# Reading the interface of a helical minibinder

The target is an amino acid decarboxylase from Bacillaceae, or possibly one domain of it: MFEIIDKKAVMDIRERVAKGEHPRREILNFIKAAPVGTIFEIHLPHRGEPLIANLQSFGMNVIVNEIEPMHFRLMAVKLAEL

The starting binder has 65 residues: MSLREILKKILEILFDILFKLAERATSKKQLKIVDKLMKIYRKLVEIVEKILEEEEEEEEEEEEQ

Backbone model:
Amino acid sequence: MFEIIDKKAVMDIRERVAKGEHPRREILNFIKAAPVGTIFEIHLPHRGEPLIANLQSFGMNVIVNEIEPMHFRLMAVKLAEL
Amino acid sequence: MSLREILKKILEILFDILFKLAERATSKKQLKIVDKLMKIYRKLVEIVEKILEEEEEEEEEEEEQ
């Protein structure tokens, strides 16, 4: 689940994905419900192209960086109600 | 450190800076500036990937000759 620190929501799904879970809908629903101004940090075991595409379809700009093998960090900022 | 490692490290540093700027933003205008910088970061990633792709192609051509 997301942890909120100030205006930042953080979620690490690496173990869940390794176990075969696909929490994309959970992530999207949380982002849709979050206040404008929220910053999202998501940790993934891969680049997360399907998640990125969904966020871009909402009009959000998304960046991703590979920290190390099997560890990617995704950033997005909510600038408008979805 | 190889060119590949240097460029990837630069992208990691820039990513972290953008995150910190977003966290310190106190207005929607400041967050919109961060968002524009994020678009620039994406273009920078594309440039880096092209540089590394061209380097890999040059190495393959040299090995085939």

The site lies mostly on the target's strands, where nonpolar I39, I63, M75 and V77 sit among polar K8, E41, N61, N65 and R73. Target loops add K7 and L79. The binder meets this surface with F15, D16, F19, A22 and E23 on its first helix, and L31, D35, M38, Y41 and R42 on its second.

All structures and binding effects here are computed, and none is measured. Each step makes substitutions in the parent sequence, meaning the best design so far.

## Step 1

Carrying F to P at position 19, A to H at 25 and L to I at 31, the binder forms a far weaker predicted interaction than the parent sequence. The original F19 rests against target K8, I39, E41, R73 and M75. Proline probably distorts the first helix, though the variant has no reliable placement to confirm this.

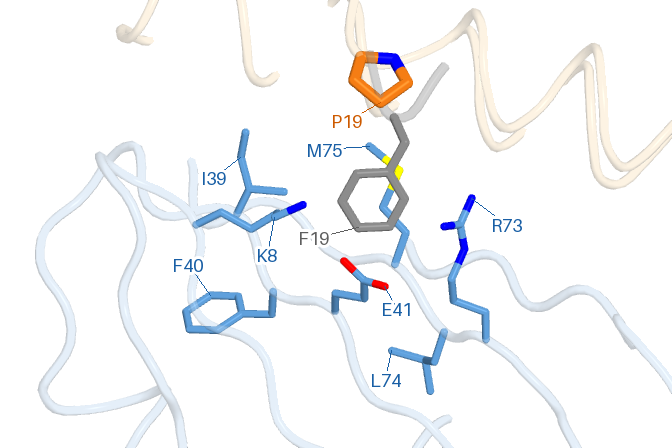
F to P at position 19, overlaid on the parent's pose, with the old side chain gray, the new one orange and target residues, including I39 and M75, blue. These views use one predicted model apiece and draw its polar contacts as dashes; some don't hold up in repeat predictions, and the text doesn't count them.

## Step 2

With E to Q at position 12, D to E at 16 and L to K at 31, predicted binding trails the parent sequence by a wide margin. No dependable pose emerges. Lysine brings charge to where L31 touches target G37, V77 and L79, while the longer glutamate might disturb the salt bridge to target R73.

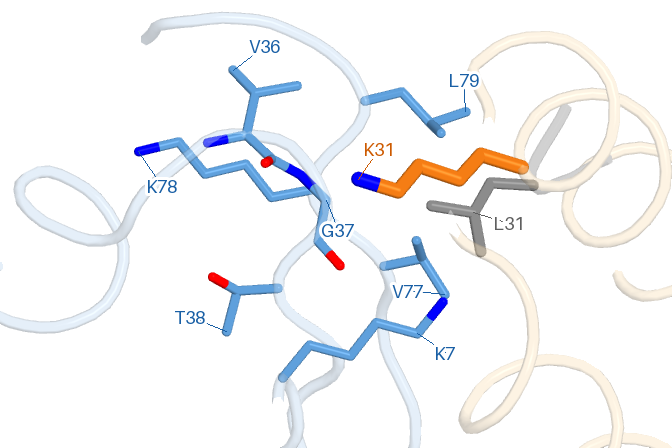
L to K at position 31, overlaid on the parent's pose near target G37, V77 and L79.

## Step 3

If you change F to H at position 15, F to L at 19 and L to Y at 31, predicted binding goes down. H15 and Y31 gain hydrogen bonds to target N65 and K7, respectively, but L19 no longer reaches target K8, I39 or E41. Binder K28 and K32 also let go of target L79. The new bonds apparently fail to repay these losses.

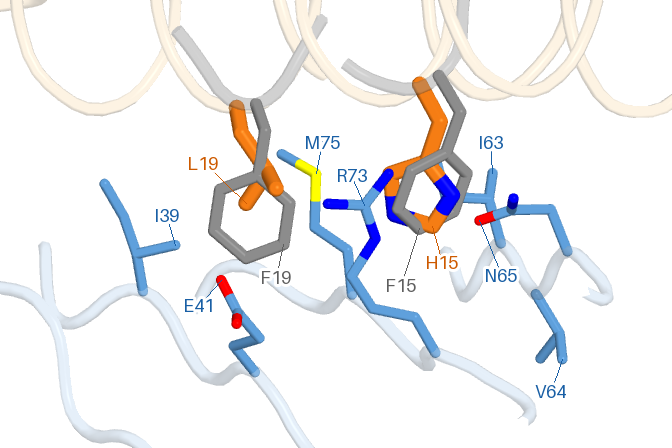
F to H at position 15 and F to L at 19, with target N65, R73 and M75.

## Step 4

What E to P at position 23, K to Y at 28 and M to D at 38 do is sharply reduce predicted binding. The pose is uncertain, but chemistry suggests reasons. Proline cannot keep the salt bridge to target K8, and aspartate puts charge where methionine lies against nonpolar target I63 and M75.

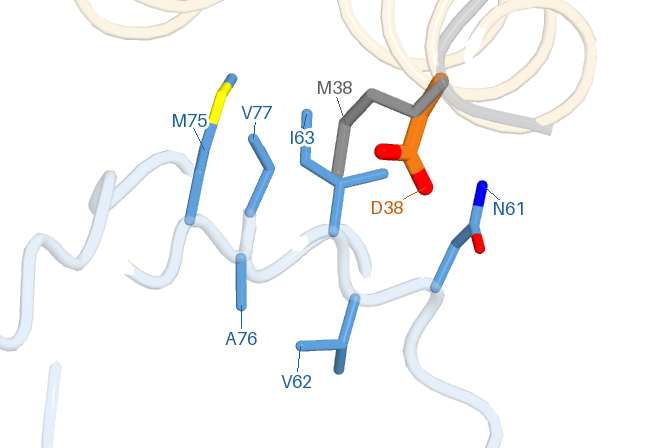
M to D at position 38, overlaid on the parent's pose near target N61, I63 and M75.

## Step 5

Carrying E to S at position 12, F to Y at 15 and L to N at 31, the binder forms a stronger predicted interaction than the parent sequence. Where E12 only grazes target N65, S12 hydrogen-bonds to it and adds a backbone hydrogen bond with target R73. Y15 keeps a ring against target I63 and M75, and its hydroxyl allows a hydrogen bond to target E41.

N31 retains only the contact with target L79, while binder K8 gains a salt bridge to target E66. The added polar contacts plausibly explain the gain, though no substitution is isolated. This variant replaces the starting design as the parent sequence.

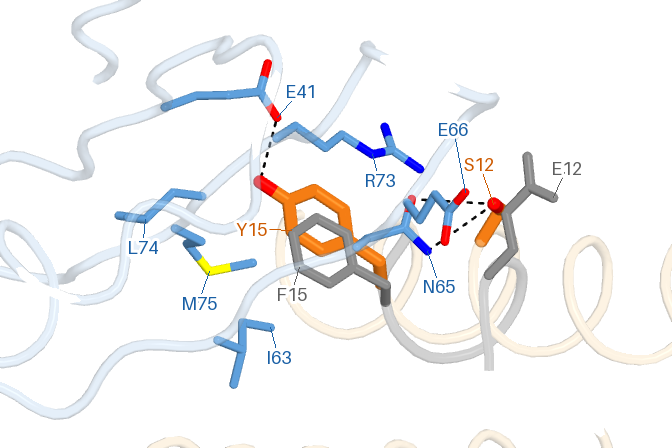
F to Y at position 15 and E to S at 12, with target E41, N65 and R73.

## Step 6

With L to I at position 18, F to S at 19 and E to L at 23, modelled binding falls short of the parent sequence. S19 trades broad ring packing for a hydrogen bond to target K8, which L23 also touches. Binder S12 loses its bond to target N65, and D35 its backbone bond to target N61, so the cost may be spread around.

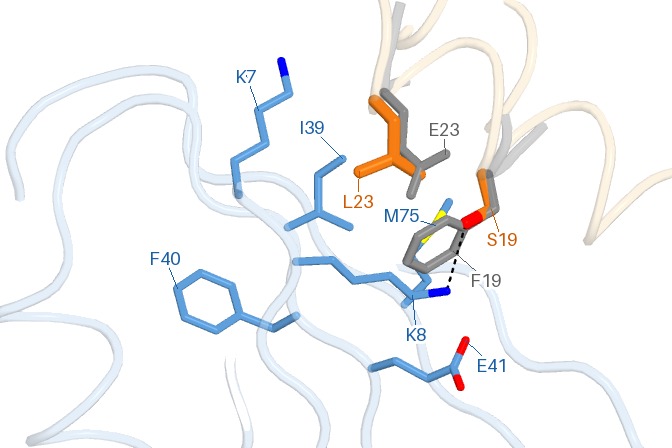
F to S at position 19 and E to L at 23, with target K7, K8 and I39.

## Step 7

If you change A to P at position 22, R to I at 42 and E to K at 49, predicted binding drops steeply. The variant cannot be placed reliably. Proline may bend the first helix, isoleucine cannot reproduce R42's hydrogen bonds to target N61 and V62, and lysine reverses the charge facing target R47.

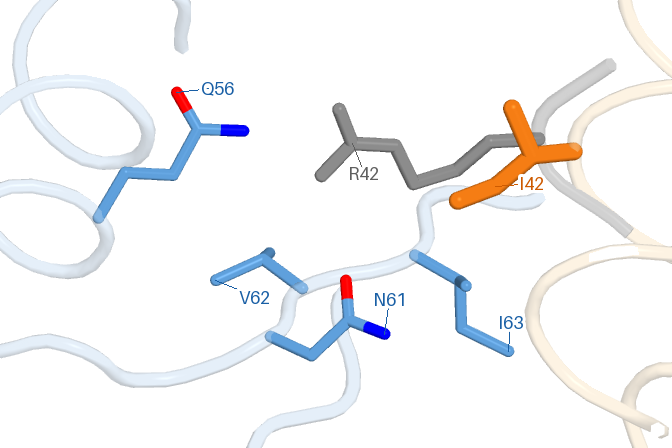
R to I at position 42, overlaid on the parent's pose near target N61, V62 and I63.

## Step 8

What F to E at position 19, E to M at 23 and E to K at 62 do, basically, is leave predicted binding as it was. E19 forms a salt bridge with target K8 but sits near the like charge of target E41, effects that may cancel. M23 keeps the backbone bond to target K7, and position 62 makes no lasting contact. The parent sequence stays.

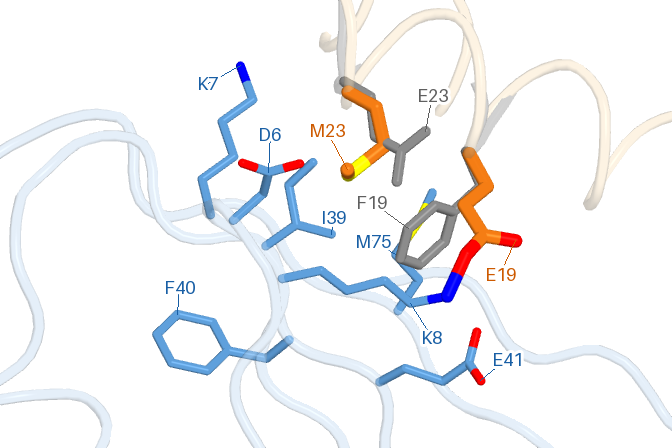
F to E at position 19 and E to M at 23, with target K7, K8 and E41.

## Step 9

Carrying Y to F at position 15, F to S at 19 and D to Y at 35, the binder forms a weaker predicted interaction than the parent sequence. Removing Y15's hydroxyl removes its bond to target E41, and binder Y41 loses its bond to target N65. S19 bonds to target K8 and Y35 reaches target L79, seemingly without making up the difference.

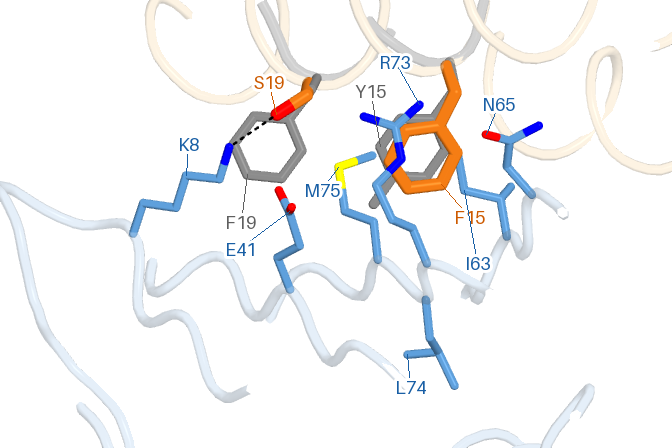
Y to F at position 15 and F to S at 19, with target K8, E41 and M75.

## Step 10

With F to L at position 19, R to K at 24 and R to K at 42, predicted binding resembles that of the parent sequence, which is retained. L19 still touches target K8 and M75, and position 24 has no steady partner. K42 keeps the contacts with target N61 and I63 but loses the bond to the target's V62 backbone. Neither F19 nor R42 seems irreplaceable.

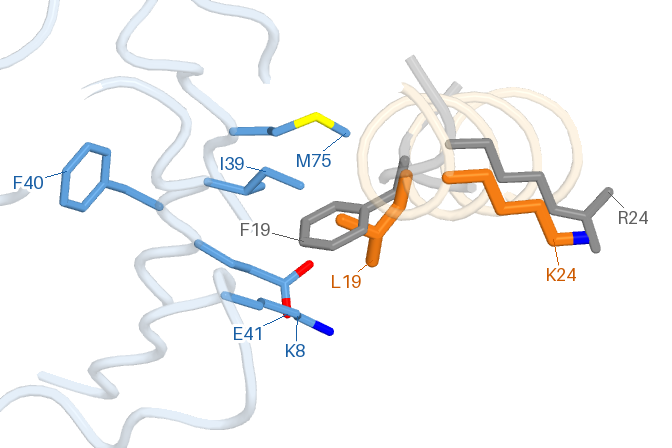
F to L at position 19 and R to K at 24, with target K8, I39 and M75.

## Step 11

If you change D to F at position 16, F to Q at 19 and R to N at 42, predicted binding goes far down. Q19 hydrogen-bonds to target K8 and E41, while Y15 loses its own bond to that glutamate, perhaps through competition. F16 gives up the salt bridge to target R73, N42 holds only the target's V62 backbone, and binder E49 parts from target R47.

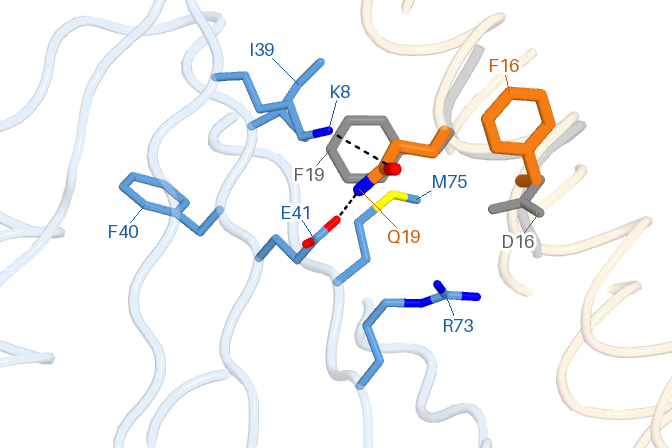
F to Q at position 19 and D to F at 16, with target K8, E41 and R73.

## Step 12

The effect of D to S at position 16, A to Q at 22 and E to Q at 49 is to reduce predicted binding greatly. No trustworthy pose results. The charges that pair with target R73 and R47 are gone, and glutamine may be too large for alanine's place against target I39.

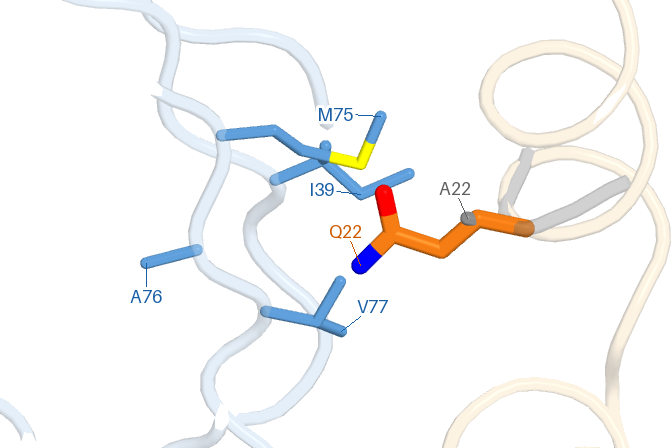
A to Q at position 22, overlaid on the parent's pose near target I39, M75 and V77.

## Step 13

Carrying M to H at position 38, K to L at 39 and Y to L at 41, the binder forms a much weaker predicted interaction than the parent sequence. Its placement is unresolved. Histidine may fit poorly where flexible M38 covers target V62, I63 and V77, and leucine cannot supply Y41's hydrogen bond to target N65.

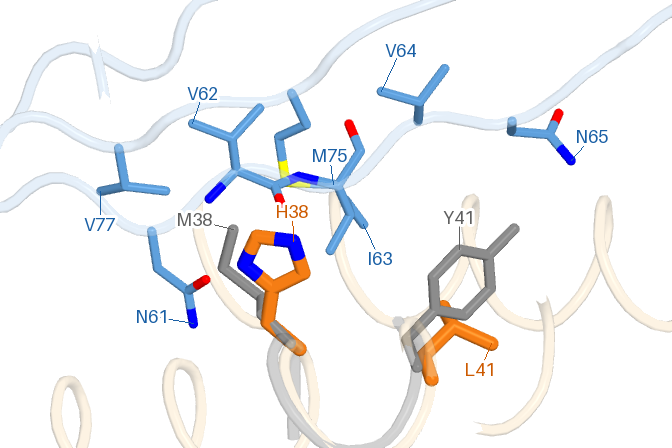
M to H at position 38 and Y to L at 41, overlaid on the parent's pose near target I63, N65 and V77.

## Step 14

With E to M at position 23, D to N at 35 and M to Y at 38, computed binding lags far behind the parent sequence, and no clear pose emerges. Since M23 is tolerated in step 8, suspicion falls on the second helix. Tyrosine could crowd target I63 and V77, or asparagine could alter the bonding to target N61.

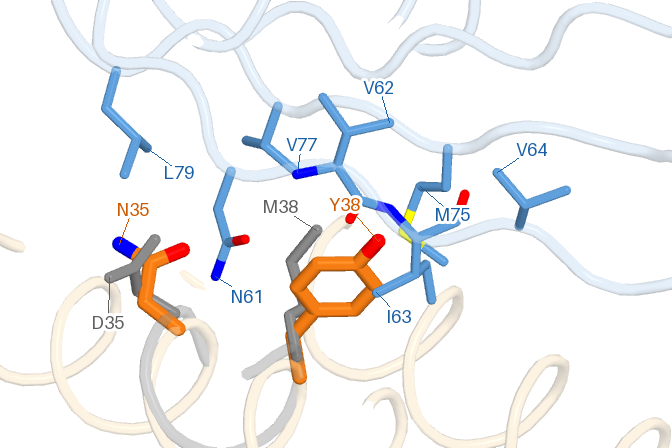
M to Y at position 38 and D to N at 35, overlaid on the parent's pose near target N61, I63 and V77.

## Step 15

If you change L to T at position 11, A to G at 22 and Y to L at 41, predicted binding falls sharply. With no reliable pose, the reasons are tentative. Glycine removes the methyl group against target I39, leucine lacks the hydroxyl that bonds to target N65, and both threonine and glycine may loosen the first helix.

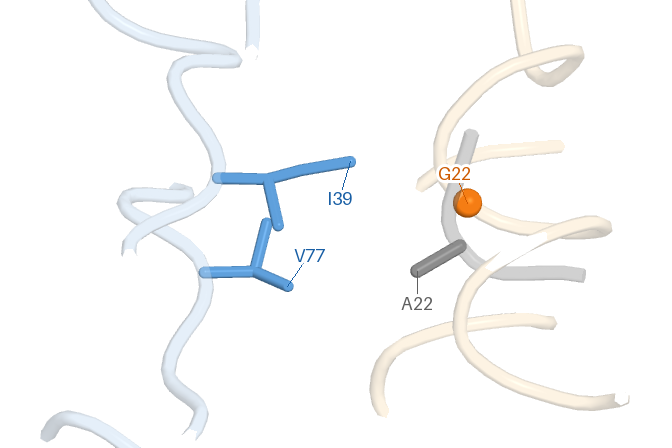
A to G at position 22, with target I39 and V77.

## Step 16

What F to K at position 19, Y to W at 41 and E to Q at 49 do is cut predicted binding severely. The complex is poorly defined. Lysine may repel target K8, tryptophan may not fit beside target I63 and N65, and glutamine cannot form a salt bridge with target R47.

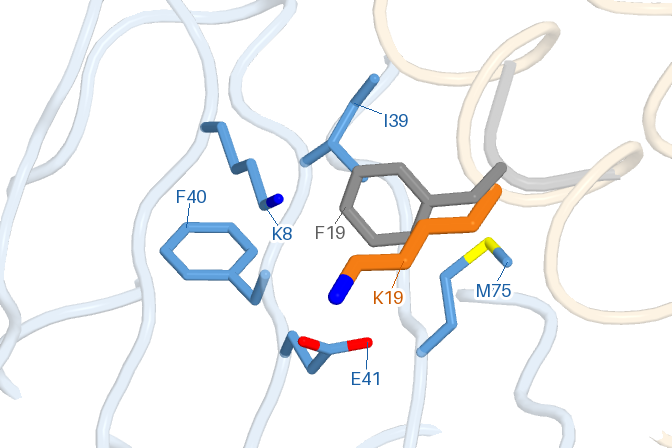
F to K at position 19, overlaid on the parent's pose near target K8, I39 and E41.

## Step 17

Carrying S to L at position 12, Y to L at 15 and D to Q at 35, the binder forms a far weaker predicted interaction than the parent sequence. It finds no convincing pose. Leucine side chains cannot hydrogen-bond to target N65 or E41, and losing the ring against target I63 and M75 probably adds to the cost.

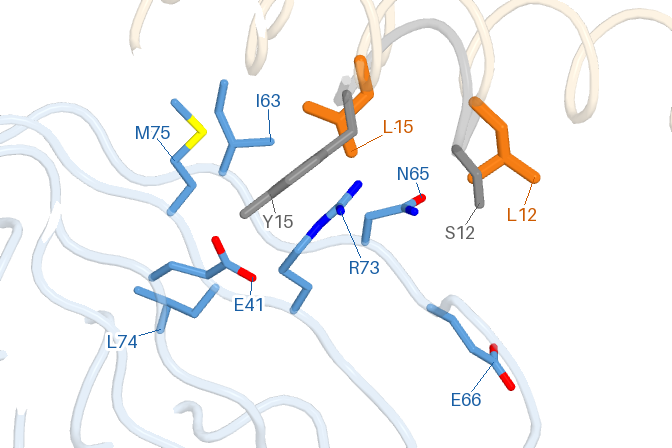
Y to L at position 15 and S to L at 12, with target E41, N65 and M75.

## Step 18

With F to D at position 19, E to Y at 49 and E to N at 64, predicted binding falls far below that of the parent sequence. The binder sits differently: D19 only brushes target V62 and I63, while Y49 lies against target V36, G37 and L79. Position 64 remains unengaged. Losing both F19's packing and the bridge to target R47 may unseat the earlier arrangement.

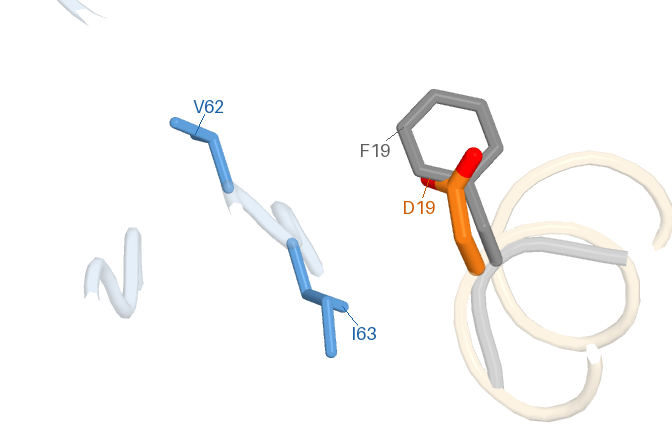
F to D at position 19, with the parent binder overlaid on the new pose near target V62 and I63.

## Step 19

If you change F to S at position 19, D to V at 35 and L to I at 44, predicted binding goes up. S19 hydrogen-bonds to target K8, and binder L18 settles against target I63. V35 gives up the hydrogen bonds to target N61, and I44 has no steady target contact.

These contacts do not fully explain the gain. S19 also appears in the poorer variants of steps 6 and 9, so it cannot take the credit alone. Removing D35's charge may lower the cost of shedding water at the interface. All three substitutions are carried forward.

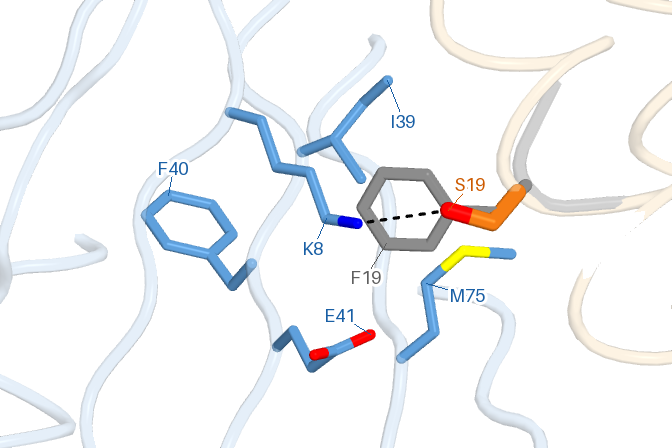
F to S at position 19, with target K8, I39, E41 and M75.

## What this target wants from a binder

The best design combines steps 5 and 19. Its interface is modelled with confidence, and it is predicted to bind far better than the starting design: MSLREILKKILSILYDILSKLAERATSKKQNKIVVKLMKIYRKIVEIVEKILEEEEEEEEEEEEQ

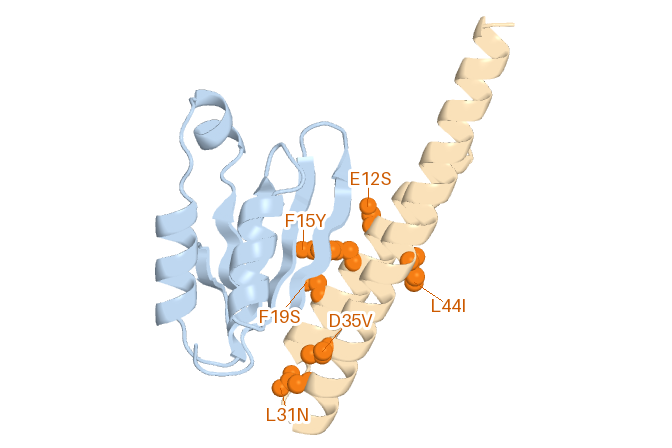
The final complex, with the target pale blue, the binder pale orange and side chains that differ from the start as orange spheres.

On the binder's first helix, the predictions favor tyrosine at position 15, covering target I63 and M75 while bonding to target E41. Around it they favor a small hydrogen-bonding residue at 12 for target N65, an acid at 16 for target R73, a base at 8 for target E66, and alanine at 22 against target I39. Backbone bonds at the helix's end hold target K7. Position 19 is more permissive, accepting serine, leucine or glutamate in some combinations.

On the second helix, they favor flexible, nonpolar methionine at 38 over target I63 and V77, tyrosine at 41 for target N65, a long basic side chain at 42 near target N61 and V62, and an acid at 49 for target R47. Position 35 need not be charged.

The predictions disfavor proline in the first helix, charged or ring-bearing replacements for binder M38, and loss of the interface tyrosines or the acids at 16 and 49. Because the substitutions always come in groups, each of these preferences is an inference.